The starting design is a 66-residue minibinder that lays two helices and a short terminal strand against its target, a cyclic nucleotide-binding domain-containing protein from an uncultured Caudovirales phage.

Target sequence: MNDLELPAYVSREQVQRLQSEMAVMPQAELVTEHQFSPGMYMRKVFRPAGTLIVGKVHKKPHFFLCAKGTIIAWTEGGMKRLEAGDIVESQPGTKRVTLAVTDAIGITIHRTDLTDLDEIEAELIEPDMTALFDSNNKLKVTVNELIGELV

Starting binder: MTKEQEKEVTAKATKVFALLGEVEDAKENSDIVSPETIAEKERVFKAAYASLMRSLFKAGGRRVQQ

The two are predicted to dock like this:
Amino acid sequence: MNDLELPAYVSREQVQRLQSEMAVMPQAELVTEHQFSPGMYMRKVFRPAGTLIVGKVHKKPHFFLCAKGTIIAWTEGGMKRLEAGDIVESQPGTKRVTLAVTDAIGITIHRTDLTDLDEIEAELIEPDMTALFDSNNKLKVTVNELIGELV
Amino acid sequence: MTKEQEKEVTAKATKVFALLGEVEDAKENSDIVSPETIAEKERVFKAAYASLMRSLFKAGGRRVQQ
């Protein structure tokens, strides 16, 4: 239990419903960088202030690092305010919502030997037929249709 | 965003999640919760969601689903 957190727990089903409501609104593609080292993959996402993201559900645990700025995250574990340097671990099956309070950088850190982004998505991410973004965080559909998910 | 905007957006987001929980709960109990009650909870959720989106856009935010 985190004594500093307000009880603002969100279920996977609640976040999935929020995702469906957000999907019909204008979407923004976020600058995304990928880095690989043997056994390790980092996905860095640049977030302008005010960006709200619904993350993808992962099949394996991973870390989320706030590398710059301030990010608020809602999960089944409650609401957390992350400052630069803060790290949280996400368990499989978690669906997360984040808000960039400032311009911010979030990094997810994964265990994988793969380097092809589509293969990585197949390994790490649960399929979602409603997803609007590909493995490189680019829109699969028109520029005006949205699904935002954090890996 | 300003501290005032952050507080407003955060409070509204928390309310939206709470209302979504009520909607899901009512739907899971649809054998004893009337369709009218479920519809009202949906309406209240949608209003709260719209309010959150207005505050988010006023603060310069965008919605990104990924």

The binder's first helix covers a hydrophobic patch around target Leu18, Trp74 and Val97. Its second follows target Arg17, Glu21 and Met25, and its strand pairs with the backbone of target Leu52 and Val54. Every structure and every verdict on binding here is a computed prediction, with nothing measured. Each round alters the working design, the best variant so far.

## Round 1: Glu6Met and Val64Tyr

Binder Glu6 forms a salt bridge with target Arg81, while binder Val64 nestles among target Ala28, Leu30, Thr51 and Phe133. With Glu6Met and Val64Tyr, predicted engagement fades sharply. No reliable pose emerges, and either substitution could be responsible.

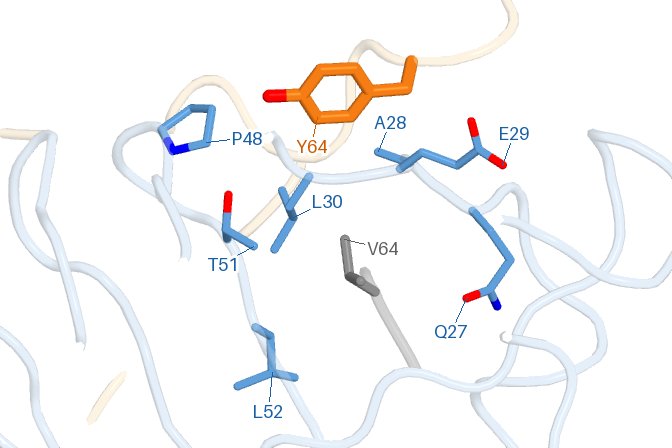
Val64Tyr overlaid on the earlier pose near target Ala28, Leu30 and Thr51, with the old side chain gray, the new one orange and target residues blue. Throughout, dashed lines are the polar contacts of just the one model drawn; some don't hold up in repeat predictions, and the text doesn't count them.

## Round 2: Leu20Gln

Leu20, on the binder's first helix, rests against target Gln14 and Arg17. Leu20Gln appears to impair modelled binding. The variant cannot be placed with confidence, but a polar amide probably covers the carbon stretches of those side chains less well than leucine.

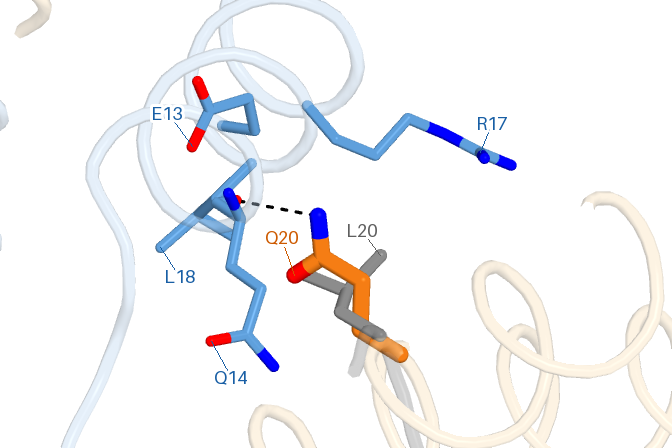
Leu20Gln beside target Gln14, Arg17 and Leu18.

## Round 3: Val64Glu and Gln66Asp

Binder Val64 and Gln66 both pair with the backbone of target Val54, and Gln66 also touches target Lys56. The prediction for Val64Glu with Gln66Asp is strongly unfavorable, with no dependable pose. Burying a charge in valine's greasy site is a plausible cause, though the two effects cannot be separated.

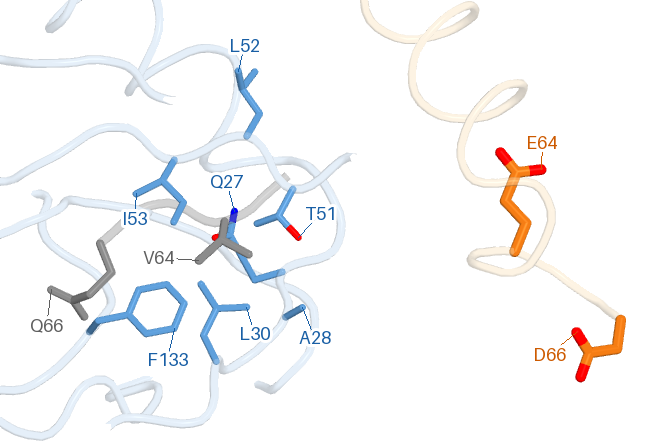
Val64Glu and Gln66Asp overlaid on the earlier pose near target Leu30, Ile53 and Phe133.

## Round 4: Glu6Lys and Gln66Arg

Binder Glu6 sits by target Arg81, and binder Gln66 by target Lys56. With Glu6Lys and Gln66Arg, engagement is expected to fall steeply. The pose is uncertain, but each substitution brings a positive charge toward another, so repulsion may contribute.

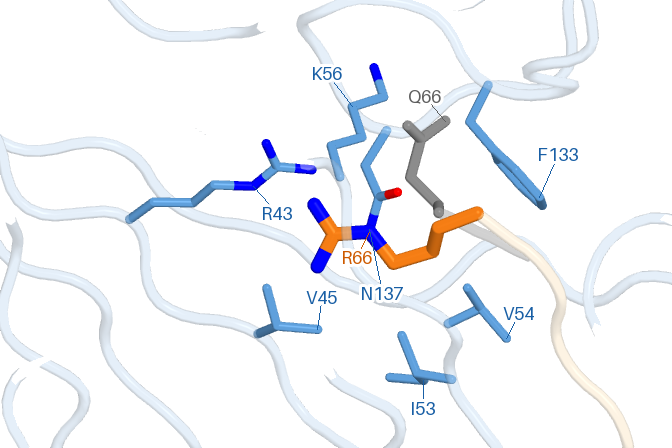
Gln66Arg near target Arg43, Lys56 and Asn137.

## Round 5: Glu24His

Glu24, late in the binder's first helix, leans on target Gln14. Glu24His appears to impair predicted binding severely. There is no trustworthy pose, and the old contact does not explain so large a loss.

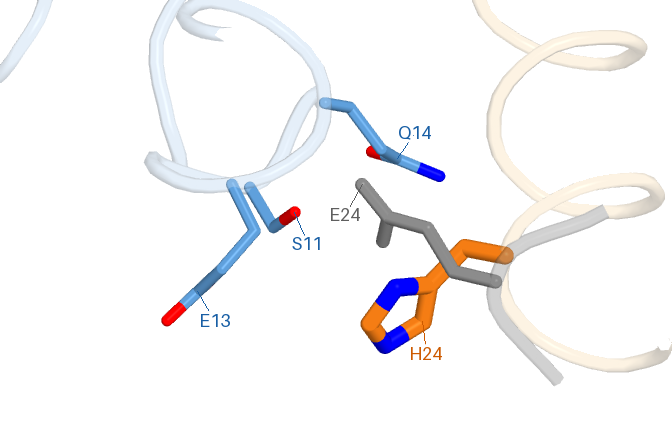
Glu24His beside target Ser11, Glu13 and Gln14.

## Round 6: Leu20Ile

Leu20Ile reshapes the binder side chain lying against target Gln14 and Arg17 while keeping it hydrophobic. The computed effect is favorable, and this variant replaces the start as the working design.

Ile20 keeps both neighbors and reaches target Leu18, suggesting that a branch nearer the backbone fits better. Elsewhere, binder Glu24 gains a salt bridge to target Arg17, while binder Arg62 loses its backbone pairing.

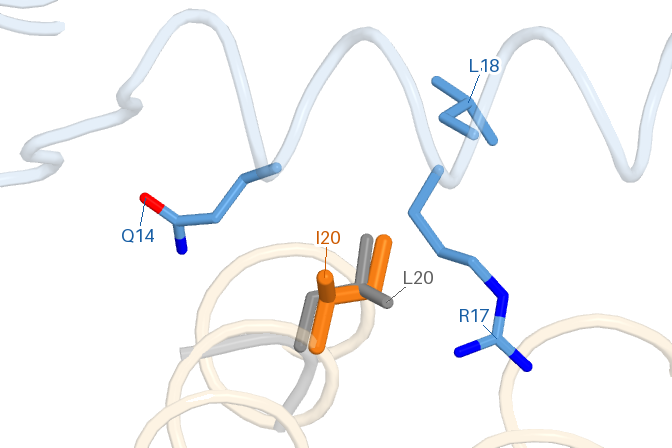
Leu20Ile among target Gln14, Arg17 and Leu18.

## Round 7: Phe45Tyr

Phe45, on the binder's second helix, lies across target Arg17 and Glu21. Phe45Tyr adds a hydroxyl, and modelled engagement drops sharply. Tyr45 keeps the same partners, but binder Lys46 loses its packing against target Glu21 and the strand contacts shift. The hydroxyl may crowd this charged cluster, though the size of the loss is unexplained.

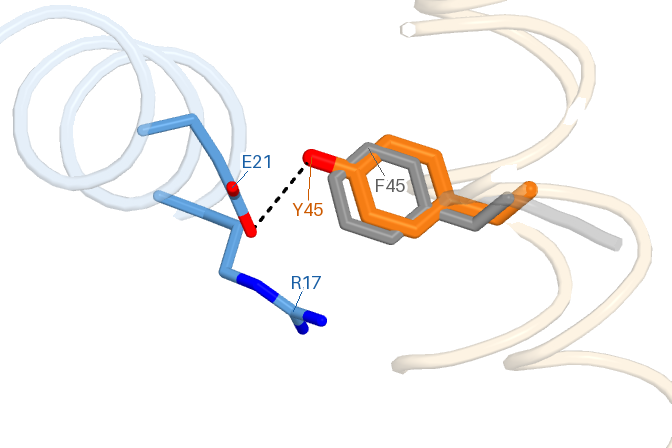
Phe45Tyr against target Arg17 and Glu21.

## Round 8: Val64Tyr and Gln66His

In the working design, binder Val64 touches target Met22 and Gln27, and binder Gln66 meets target Gln19, Ala131 and Leu132. Val64Tyr with Gln66His appears to weaken computed binding.

Tyr64 lies against target Ala28, Leu30 and Ile53, and His66 hydrogen-bonds to target Arg43 and Asn137. Binder Gln65, however, loses its pairing with target Val54. The rearranged strand may give up more than it gains.

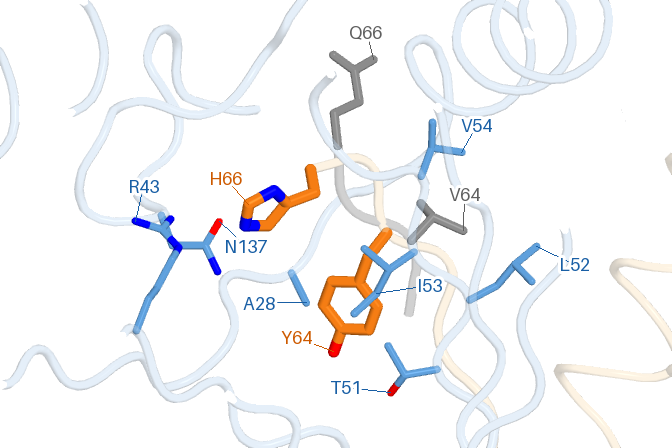
Val64Tyr and Gln66His near target Ala28, Arg43, Ile53 and Asn137.

## Round 9: Val23Glu and Met53Ser

Binder Val23 only grazes target Arg17, while binder Met53 presses against target Met25. Val23Glu with Met53Ser is predicted to be very unfavorable.

Glu23 forms a salt bridge to target Arg17, but binder Glu24 loses its own, and little Ser53 hardly reaches target Met25. The pair seems to trade one bridge for another while giving up hydrophobic cover.

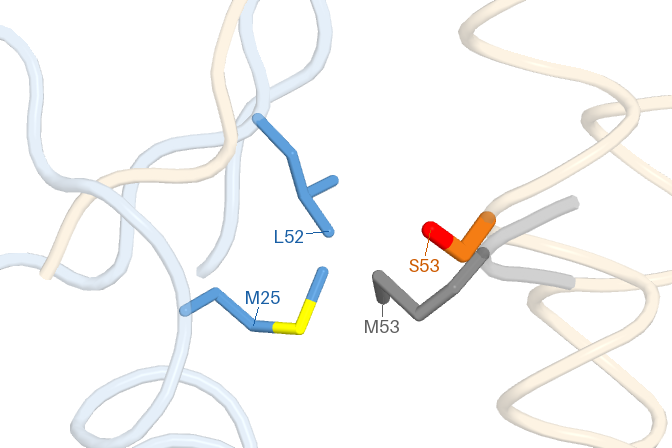
Met53Ser near target Met25 and Leu52.

## Round 10: Lys46Tyr

Binder Lys46 makes a salt bridge with target Glu21, close to the like charge of target Arg17. The Lys46Tyr variant's predicted engagement fades greatly. Tyr46 hydrogen-bonds to both residues, so the contacts offer no clear explanation. A rigid ring may be too bulky here.

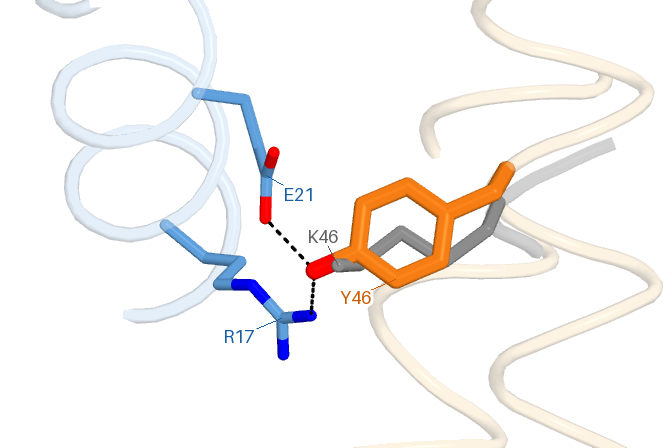
Lys46Tyr beside target Arg17 and Glu21.

## Round 11: Lys46Gln

Lys46Gln replaces the same binder lysine, the partner of target Glu21, with a neutral amide. It appears to leave modelled binding about the same, and the working design keeps lysine.

Gln46 hydrogen-bonds to target Glu21. The salt bridge therefore looks dispensable, which points to size or shape as tyrosine's problem.

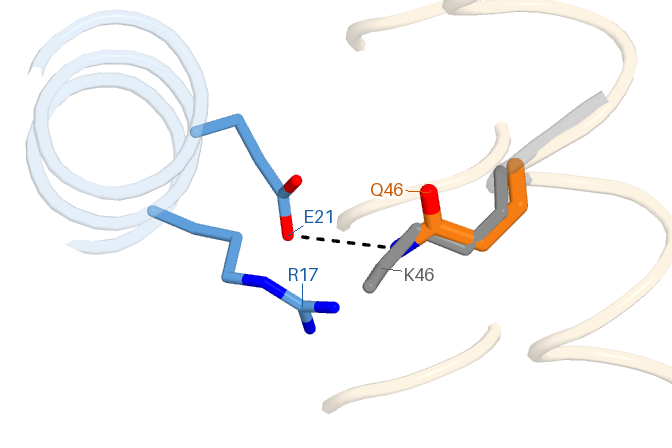
Lys46Gln beside target Arg17 and Glu21.

## Round 12: Met1Leu and Ala11Met

Binder Met1 touches target Val101 and bonds to its backbone, while binder Ala11 has no lasting target contact. Met1Leu with Ala11Met is computed to be unfavorable.

Leu1 keeps those contacts and adds target Ala49, and Met11 stays off the interface. Farther away, binder Glu24 loses its salt bridge and binder Gln66 some packing, but nothing local explains the decline.

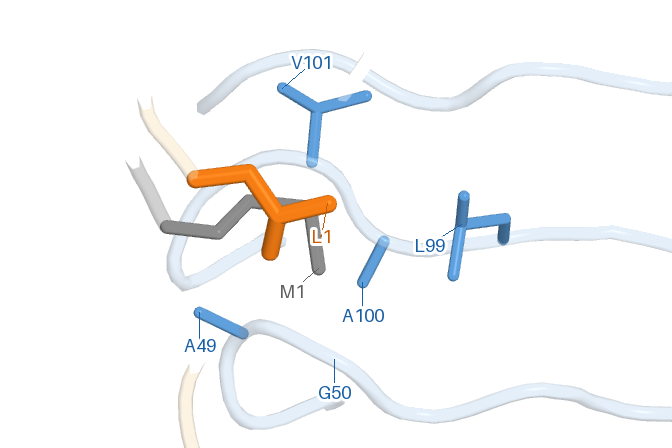
Met1Leu near target Ala49, Gly50 and Val101.

## Round 13: Glu6Arg

Glu6Arg reverses the charge on the binder residue that meets target Arg81 and Val101. Engagement is expected to weaken drastically, and no convincing pose remains. Made alone, this substitution strengthens the suspicion from round 4 that a positive charge here repels target Arg81.

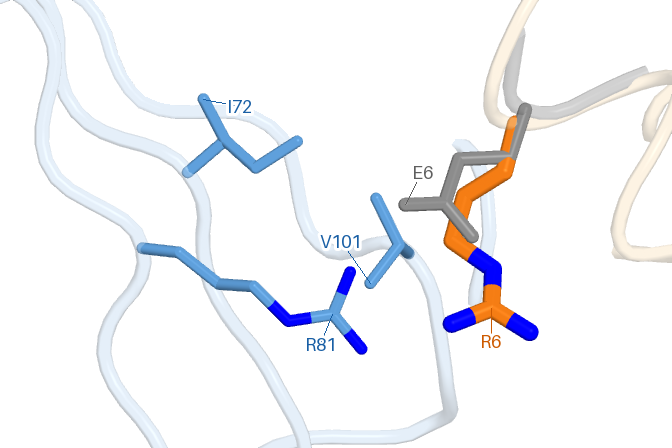
Glu6Arg near target Ile72, Arg81 and Val101.

## Round 14: Phe17Leu and Gln65Ala

Binder Phe17 sits among target Val10, Leu18, Trp74 and Val97. Binder Gln65 contacts target Leu30, Phe133 and Asn137 and pairs with the target strand. Phe17Leu with Gln65Ala appears to improve predicted binding greatly, and both join the working design.

Leu17 retains most of the hydrophobic patch, and binder Thr10 now reaches target Trp74. Ala65 faces target Met22 and Ala23, leaving binder Val64 to pair with target Leu52 and Val54. Smaller side chains may let helix and strand settle better, though neither substitution can be credited alone.

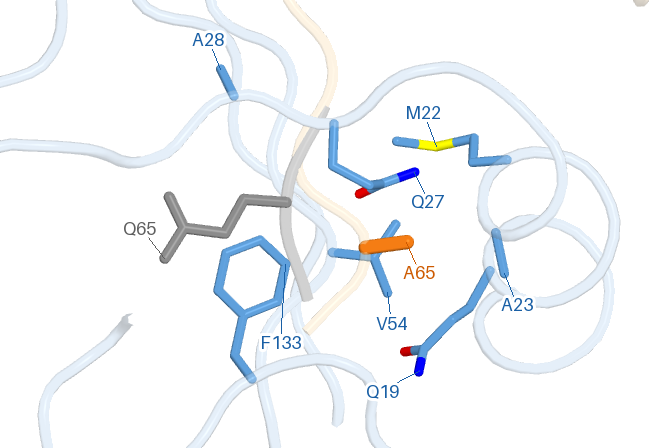
Gln65Ala near target Met22, Ala23, Gln27 and Phe133.

## Round 15: Thr14Val and Val23Asp

Binder Thr14 touches target Leu6 and hydrogen-bonds to target Trp74, while binder Val23 brushes target Arg17. The prediction for Thr14Val with Val23Asp is strongly unfavorable.

Val14 touches target Trp74 without the hydrogen bond, and binder Thr10 loses contact with target Trp74 and Met79. Asp23 bridges to target Arg17, as glutamate did in round 9. The missing hydroxyl, the new acid or both could be at fault.

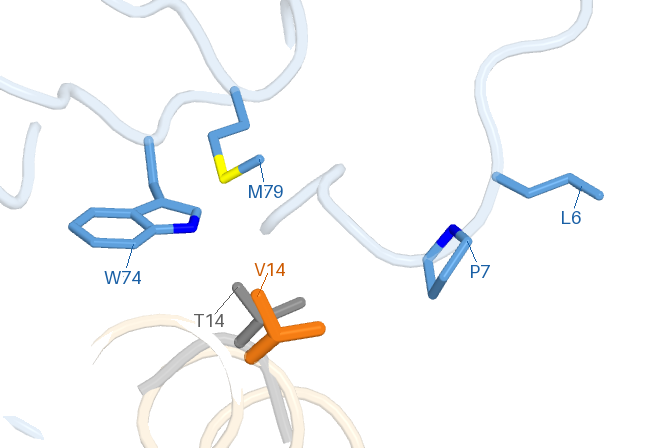
Thr14Val beside target Leu6, Trp74 and Met79.

## Round 16: Leu17Ile and Val64Arg

Binder Leu17 contacts target Val10, Gln14, Leu18 and Trp74, and binder Val64 tucks among target Ala28, Leu30, Ile53 and Phe133. With Leu17Ile and Val64Arg, modelled engagement falls steeply.

Ile17 no longer reaches target Leu18, and Arg64 finds no stable partner. A long, charged side chain probably cannot occupy valine's niche, although isoleucine may share the blame.

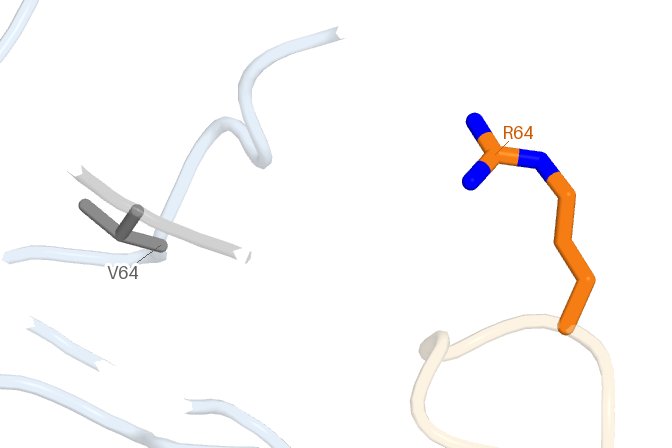
Val64Arg with the old binder overlaid on the new pose and no target residue near enough to draw.

## Round 17: Glu6Gln and Arg63Val

Binder Glu6 still bridges to target Arg81, and binder Arg63 lies along target Met22 and Met25, bonding to the backbone of target Pro26 and Ala28. Glu6Gln with Arg63Val appears to improve computed binding, and both are kept.

Gln6 trades the salt bridge for a hydrogen bond to the backbone of target Val101. Val63 holds on to target Met22 and Ala28. The gain could come from the new bond, from valine's preference for strands, or from both.

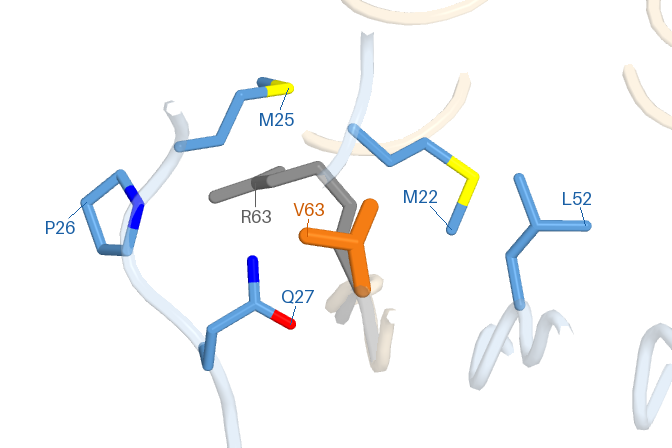
Arg63Val near target Met22, Met25 and Pro26.

## What this target wants

The best design carries Glu6Gln, Phe17Leu, Leu20Ile, Arg63Val and Gln65Ala. It ranks far above the start, with a confidently predicted interface.

Final binder: MTKEQQKEVTAKATKVLALIGEVEDAKENSDIVSPETIAEKERVFKAAYASLMRSLFKAGGRVVAQ

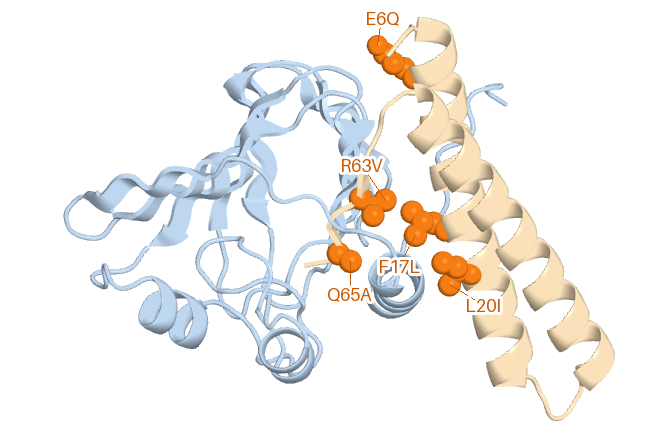
The final complex, with the target pale blue, the binder pale orange and side chains that differ from the start as orange spheres.

On the binder's first helix, the predictions favor medium-sized hydrophobic side chains: Leu17 by target Leu18 and Trp74, and Ile20 against the target helix. They also favor keeping binder Thr14 and Glu24, and they accept neutral glutamine at position 6. On the second helix, the best design retains Phe45, Tyr49 and Met53 as cover for the target surface from Arg17 to Met25, and position 46 takes a flexible polar residue, either lysine or glutamine.

In the binder's strand, the predictions favor compact Val63, Val64 and Ala65, with backbone pairing to target Ala28, Leu52 and Val54.

Single substitutions argue against arginine at binder position 6, glutamine at 20, histidine at 24 and tyrosine at 45 or 46. Charged or bulky residues at 64, acids at 23 and serine at 53 also look risky, though that evidence comes only from paired substitutions.